Tuning an antibody against a Roadblock/LAMTOR2 domain

The target is a bacterial Roadblock/LAMTOR2 domain-containing protein: MVEGKPAQIVEVLRQLKQENPDVEALSVVSLDGLPIASLLPPDAEEDRVAAMSAAILALGERALDELKKGTLEQAYVKGEFGYVITTGIKNLAALMVVTNREAKLGMVMLTIKKGVEELSKLI

The starting antibody Fv, with its heavy chain (HC) and light chain (LC) each numbered sequentially, is: VH: QVQLVQSGAEVKKPGASVKVSCKAFGYNFTKYAMHWVRQAPGQGLEWVGWIFPELGLARYAQKFQGRVTMTRDTSISTAYMELSRLRSDDTAVYYCARTDYRLLGRGFAYWGQGTMVTVSS VL: DIQMTQSPSSVSASVGDRVTIACQASQSIDDFLNWYQQRPGKAPQLLIYKASSLLSGVPSRFSGSGSGTDFTLTINSLQPEDFATYYCQQGLKSLLTFGGGTKLEIK

A model of the two together, with the target as the first chain:
């Protein structure tokens, strides 16, 4: 493990979560489904979350390629109890953000934008 | 097309170290983890660990903790596996391998040709 | 760590036979199970990913099934080129693990 960078990534995630209380979980994953850093609730498995994030991204990329809509930037999944939003970081990794249903989407998108900007400096 | 080309065979004495290289062709080296898998003569496959080249972040199987170090040089698209304090039961073919995220499930779609490492006194 | 157990360790069969190889995980891996074929002196080759999906170019006589902890690889109507060693591998945990292998020998 390269010392320092994973810890700096976790600190970015911690700050993002503090700034938006409706954010319940965050993870940075490689595009091939490896967990890089995360803040997850106790009942979540980091490896499973990373695998699910990669699957969402892979399907999104296939859809965009088929429809000629370019490089995937973000995938948005709305569920009964909240949102799962996965946003690309320099086409090398992705930030996954999980929110409750009460989250205001505009605020979540601002949180994600800040997170991607800060993480881009580290990745 | 993806191609993984490994360094040549090595003969080492017990207690020494070995460093095997794997040069990647045909894809963005920093975007995908490189895995290492070994196989002792007449034995099964044994996963050693992975490295994510962009960050140099690595994870190892419990058996190899403390003896293996995985590194990379992104300027030449090359991954390395170093195994220290070699024992005779480290004699094996060492493969580098890569997944293909489009297939899902972290199966190894691409393999190097293997590097034989022989540890004998 | 997830332990992967293959059975049998070897099987003798004739061309044209149907062979089934089992793989068991120590805990649920959903369908994150991959199968490999390894011919002598060669690197392993991926045959089946996600328990049941055939990699492009793999003959249809190969099939995989299962989910959770119990998985099978089936080869219908064995061909001479199918005599090799087969491995399962779990891909759910990022610390990956392989089964012990099954050697398929000509009778």

Every structure and outcome here is a computed prediction that has not been confirmed by experiment.

How would HC L57P together with HC L103G change the binder's engagement with the target?

Result: Predicted engagement weakens, so the starting sequence remains the working design. HC L57 in CDR-H2 rests against target P6 and I36, which proline only grazes. In CDR-H3, HC L103 has no lasting contact and the glycine just brushes target D32, while nearby HC Y101 loses its hydrogen bond to target E61. Lost packing or altered loop shape could be responsible, and either mutation could contribute.

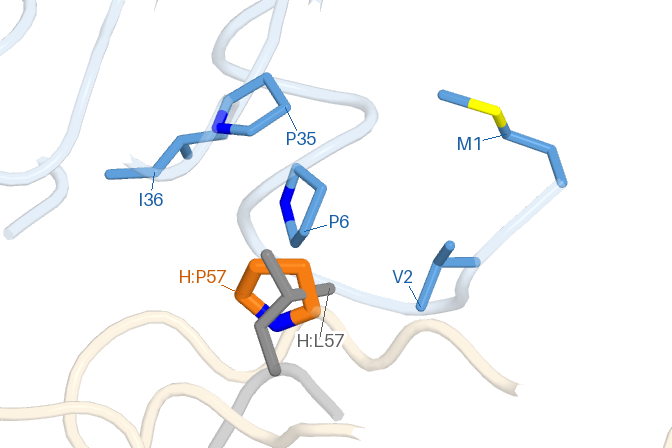
HC L57P is shown with target P6, P35 and I36, the old side chain in gray, the new one in orange and target residues in blue. Only one of the repeated predictions is pictured each time, with dashes for its possible hydrogen bonds; a bond that most other predictions lack is treated as absent in the text.

Suppose HC T30L were present. Would the antibody become a poorer binder?

Result: No, it is predicted to be a better one, and T30L enters the working design. This CDR-H1 position only skims target L92 with either side chain, though HC Y101 gains a contact with target L31. The benefit may be indirect, since the leucine's own contacts do not explain it.

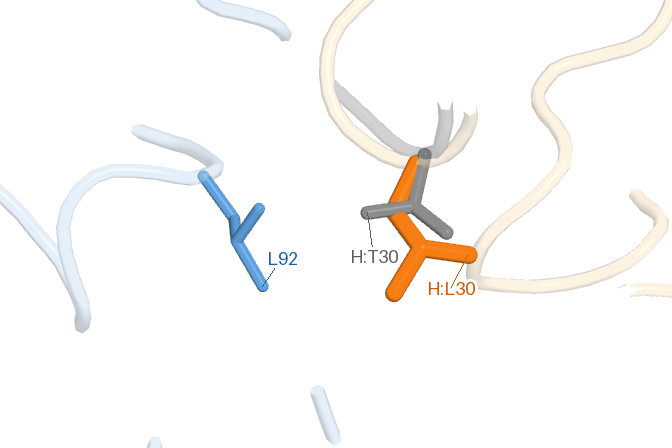
HC T30L is shown with target L92.

In your opinion, does HC F52K push affinity up or down?

Result: Neither direction, the prediction suggests, and the mutation is left out. HC F52 in CDR-H2 lies against target S30 and I36, whereas lysine keeps only S30. HC L55 picks up target I123 and HC L57 picks up target P6, while HC L104 loses target A58. These gains and losses may cancel.

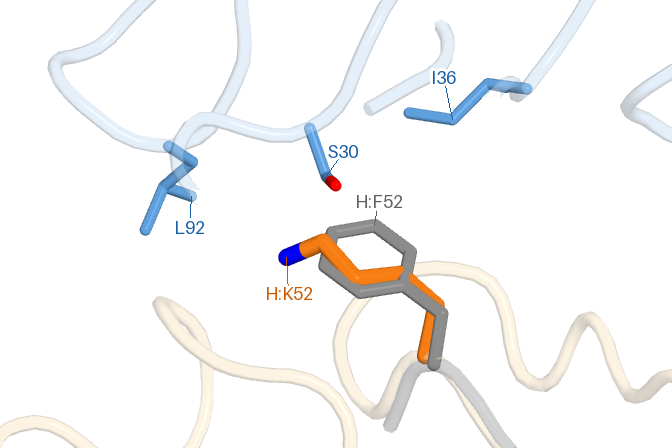
HC F52K is shown with target S30, I36 and L92.

What would HC L57D and HC R59L together do to engagement?

Result: They weaken predicted engagement greatly and are discarded. Beforehand, in CDR-H2, HC L57 sits against target I36 and HC R59 grazes target P35. Afterward the antibody cannot be placed reliably, so no new contacts can be read. A charged aspartate is plausibly costly beside a nonpolar isoleucine, but this step cannot separate that from the loss of the arginine.

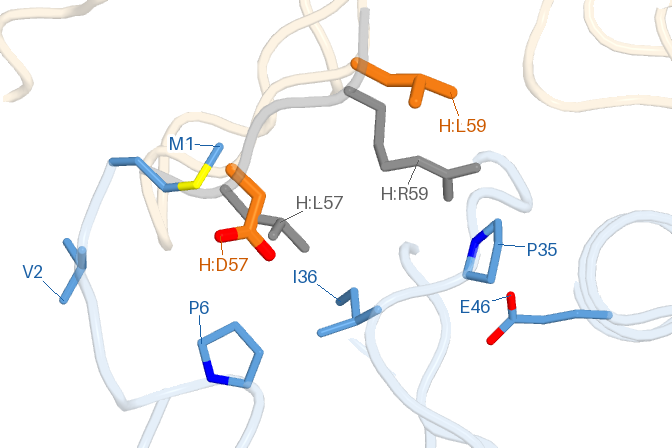
HC L57D and R59L are shown with target P6, P35, I36 and E46.

Suppose the design carried LC L92D. Would it bind less well?

Result: No, it is expected to bind about as well as before, and the leucine stays. In CDR-L3, LC L92 leans on target R48, and aspartate turns this into a salt bridge. Arginine offers both a hydrocarbon stem and a charged tip, so either partner is reasonable. Meanwhile HC Y101 loses target L31 and HC L104 loses target A58, which may offset any gain.

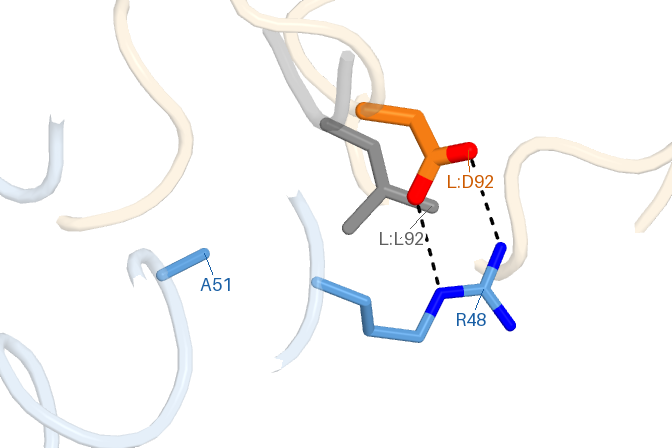
LC L92D is shown with target R48 and A51.

Would you expect HC L104D to move affinity up or down?

Result: Predicted affinity hardly moves, and the working design is unchanged. HC L104 in CDR-H3 covers A55 and A58 on a target helix. Aspartate holds only A55, while LC K93 gains packing against target E45. That a charge is tolerated suggests this leucine contributes little or is partly exposed to water.

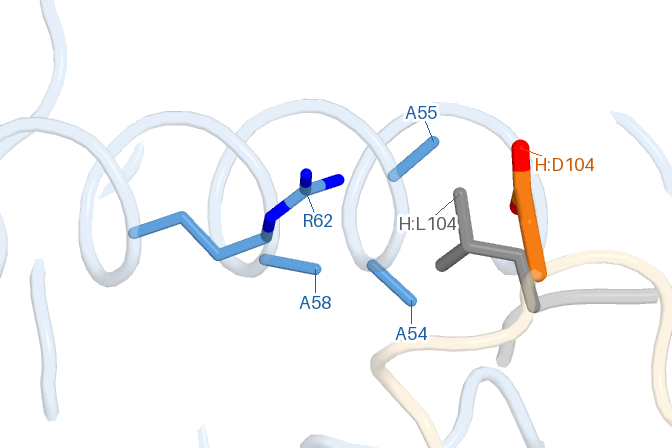
HC L104D is shown with target A54, A55, A58 and R62.

How would engagement respond to HC F52H combined with HC E54K?

Result: Modelled engagement stays about level, and the pair is set aside. The more polar histidine gives up the phenylalanine's packing against target S30 and I36, only brushing S30 and L92. Along the same loop, lysine keeps the glutamate's contact with target I123 and adds target L92. HC L55 also reaches target I123, while HC Y101 loses target L31. One mutation may be compensating for the other.

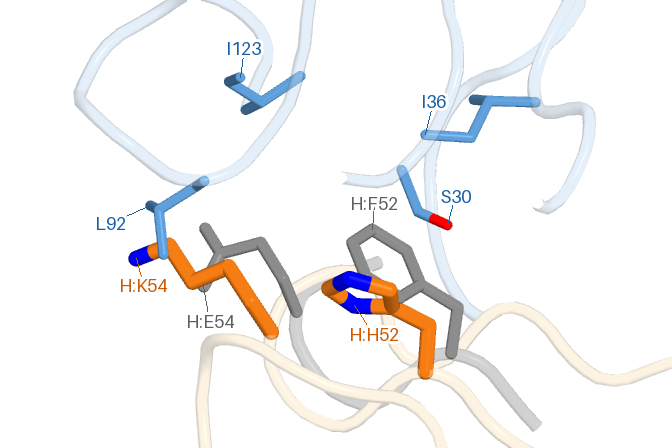
HC F52H and E54K are shown with target S30, I36, L92 and I123.

Suppose HC F52I and LC S53N were both present. Would this be a poorer binder?

Result: No, a better one by prediction, and both join the working design. Isoleucine keeps target I36 and exchanges the polar target S30 for L34, a plausible match for a branched hydrocarbon. HC L55 trades target K5 for I123, and HC L104 loses target A58. LC position 53 in CDR-L2 has no stable contact before or after, so F52I is the likelier cause, although it is not tested alone.

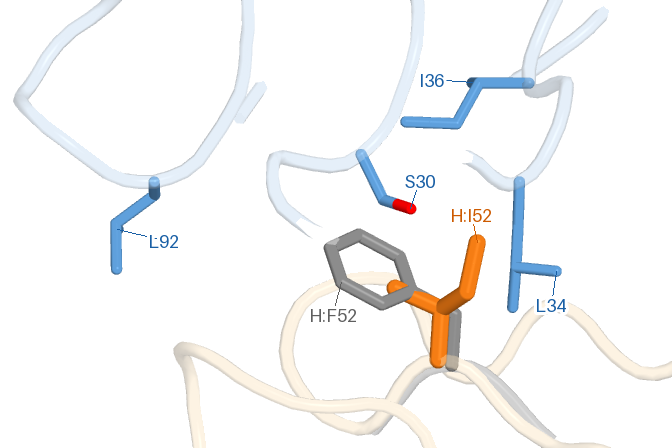
HC F52I is shown with target S30, L34, I36 and L92.

Which way do you think HC A58T pushes affinity?

Result: Neither way in the prediction, so it is not kept. At this CDR-H2 position neither alanine nor threonine makes a lasting target contact, which fits the outcome. LC K93 gains packing against target E45 without evident benefit.

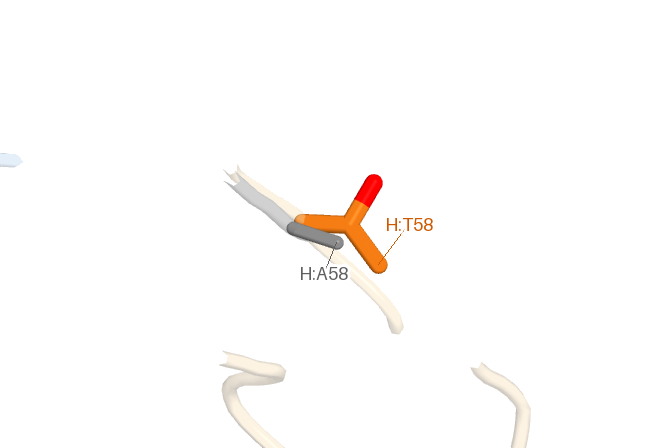
HC A58T is shown, with no target residue near enough to draw.

How would HC L55V together with LC S94Y alter engagement?

Result: Predicted engagement weakens, and both are dropped. HC L55 in CDR-H2 spans the nonpolar target I36 and I123, while the shorter valine meets target K5 instead. In CDR-L3, tyrosine preserves the serine's contact with target P35 and the backbone hydrogen bond to target D47, but replaces the side-chain hydrogen bond to D47 with packing. Either loss could matter. A new salt bridge from LC K93 to target D47 and a contact between HC R106 and target L34 apparently fail to compensate.

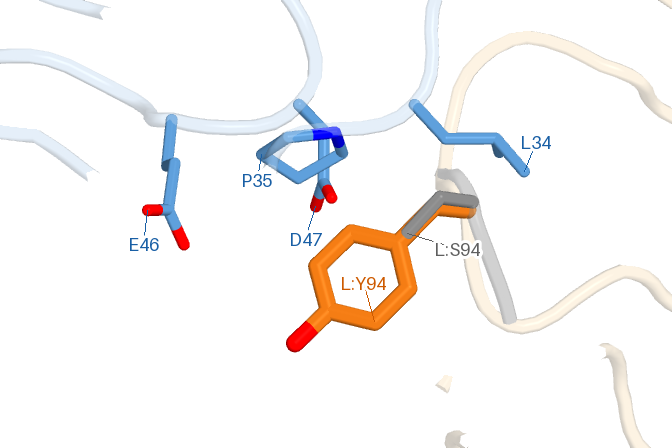
LC S94Y is shown with target L34, P35, E46 and D47.

Imagine HC E54K paired with HC G56E. Would binding suffer?

Result: No, it is predicted to improve, and the working design takes both. In CDR-H2, lysine lies against target L92 and I123 just as glutamate does, and it brings a like charge close to target K90, which is normally unfavorable. HC position 56 makes no persistent contact in either form. The contacts do not account for this gain.

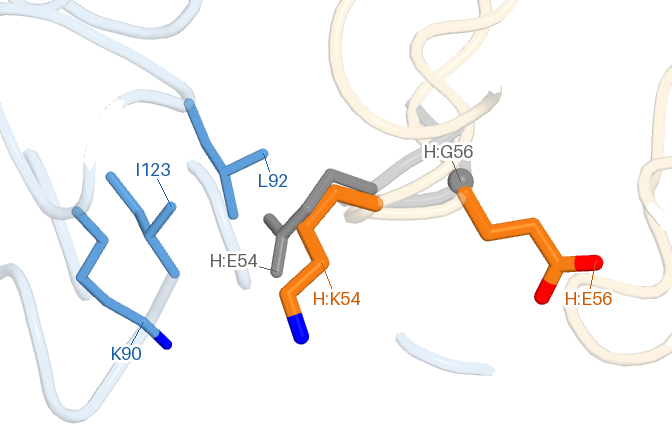
HC E54K and G56E are shown with target K90, L92 and I123.

What is your view of the reversal HC E56G combined with HC L104I: does affinity rise or fall?

Result: Computed affinity seems to do neither, so HC E56 and L104 remain. HC position 56 still has no regular partner. Isoleucine extends the leucine's contact with target A55 to A58 and L59, but HC Y32 loses target D32 and HC R106 loses its hydrogen bond to the target D47 backbone. Wider packing in one place need not improve the whole interface.

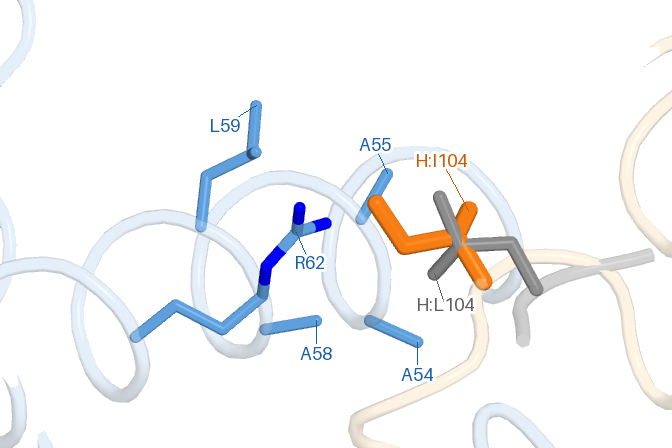
HC L104I is shown with target A55, A58 and L59.

How would HC K54R together with LC F32W affect engagement?

Result: They leave predicted engagement about the same and are not adopted. Arginine keeps target L92 and I123 and adds a hydrogen bond to the I123 backbone, with its charge still near target K90. In CDR-L1, tryptophan rests on target A51 as phenylalanine does. HC K31 gains target L31 and HC R106 gains target L34, perhaps balanced by lost hydrogen bonds from HC Y101 to target E61 and from HC R106 to target D47.

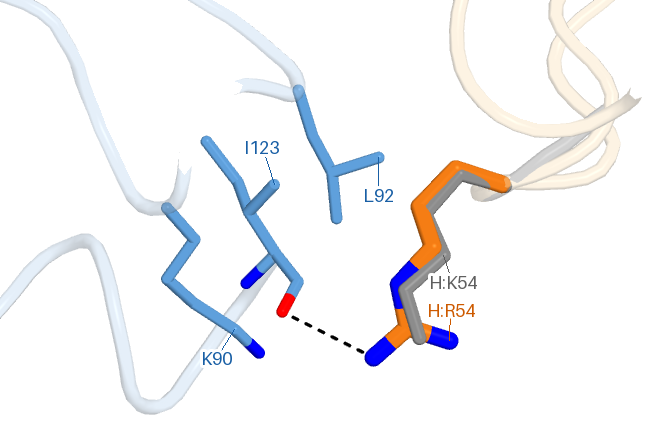
HC K54R is shown with target K90, L92 and I123.

Suppose LC F32W came alone. Would the antibody be a poorer binder?

Result: No, it is modelled as about equally good, and phenylalanine stays. The larger ring finds no partner beyond target A51, and HC R106 again swaps its hydrogen bond to the target D47 backbone for contact with target L34. Set beside the previous step, this suggests that HC K54R also has little net effect.

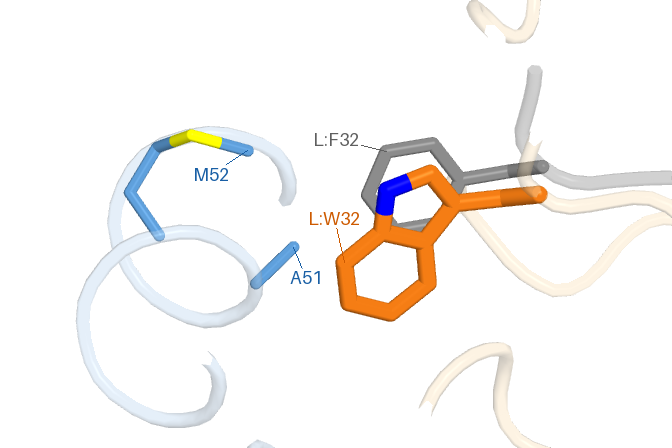
LC F32W is shown with target A51 and M52.

Would you say HC W50M with HC K54L sends affinity up or down?

Result: Neither, as far as the prediction shows, and the working design stands. In CDR-H2, methionine takes over the tryptophan's contact with target L34, and leucine keeps target L92 and I123 without placing a charge near K90. HC K31 gains target L31 and N91 and HC R106 gains target L34, while HC I52 loses target I36 and LC S94 loses target P35. Nonpolar bulk may be enough at both mutated positions.

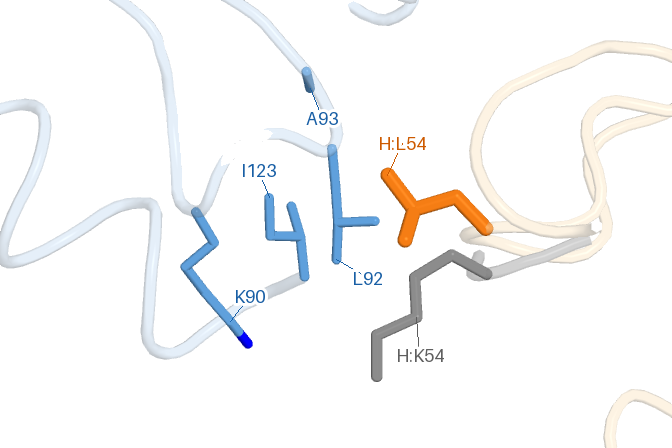
HC K54L is shown with target K90, L92, A93 and I123.

How would HC K31D together with HC L104Q change engagement?

Result: Predicted engagement weakens sharply, and neither is kept. HC K31 in CDR-H1 lightly touches target L31, N91 and L92, while aspartate brushes only N91. Glutamine retains the leucine's contact with target A55. These small shifts do not explain so large a fall. Since HC position 104 tolerates aspartate in an earlier step, suspicion leans toward K31D, perhaps through repulsion from target D32, but neither mutation is isolated.

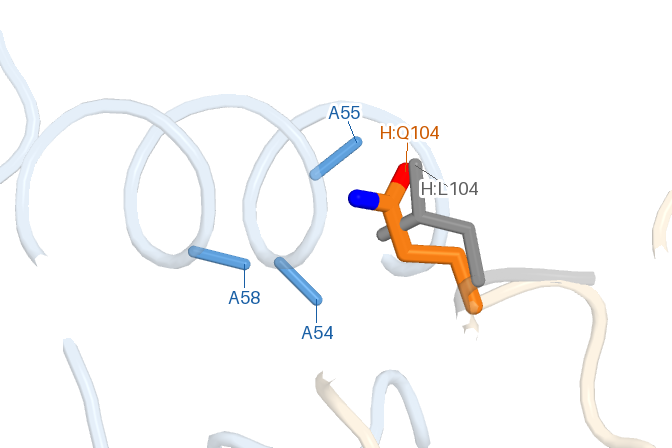
HC L104Q is shown with target A54, A55 and A58.

The best design overall, predicted to be far better than the start, carries HC T30L, F52I, E54K and G56E, plus LC S53N: VH: QVQLVQSGAEVKKPGASVKVSCKAFGYNFLKYAMHWVRQAPGQGLEWVGWIIPKLELARYAQKFQGRVTMTRDTSISTAYMELSRLRSDDTAVYYCARTDYRLLGRGFAYWGQGTMVTVSS VL: DIQMTQSPSSVSASVGDRVTIACQASQSIDDFLNWYQQRPGKAPQLLIYKASNLLSGVPSRFSGSGSGTDFTLTINSLQPEDFATYYCQQGLKSLLTFGGGTKLEIK

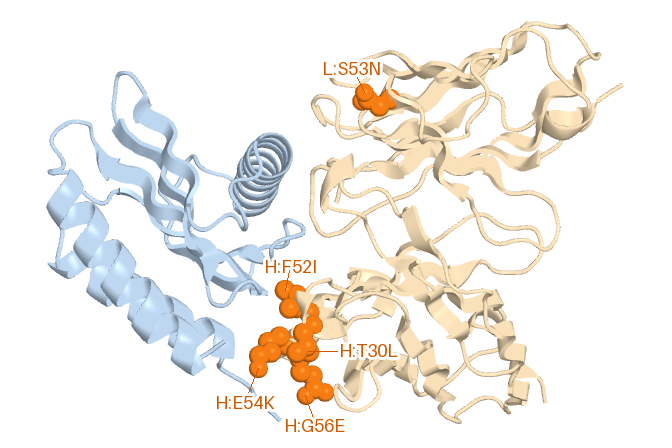
The final complex is shown with the target in pale blue, the binder in pale orange and the side chains that differ from the start as orange spheres.

The predictions favor a binder that covers the target's nonpolar patch with CDR-H2. HC W50 and I52 meet target L34, HC I52, L55 and L57 gather around target I36, and the two leucines extend to target I123 and P6. Leucine is the best-supported choice at HC 55 and 57, and isoleucine at the more tolerant HC 52. HC 54 appears to need only a side chain that can lie against target L92 and I123, with no clear charge preference.

The favored design also holds a set of polar contacts, most of them not tested directly. LC D30 and K93 form salt bridges with target R48 and E45, and the small hydroxyl side chain of LC S94 bonds to target D47. Further hydrogen bonds join the HC A33 backbone to target D32, HC Y101 to target E61, and HC R106 to the backbone of target G33 and D47. There is latitude at LC 32 for either aromatic tried, and at LC 92 and HC 104 for leucine or aspartate. HC L30 is worth keeping despite its faint contact.

The predictions argue against proline or aspartate at HC 57, a shorter side chain at HC 55, a bulky ring at LC 94 and aspartate at HC 31. Each warning comes from a paired change, so the accompanying mutation may share the blame.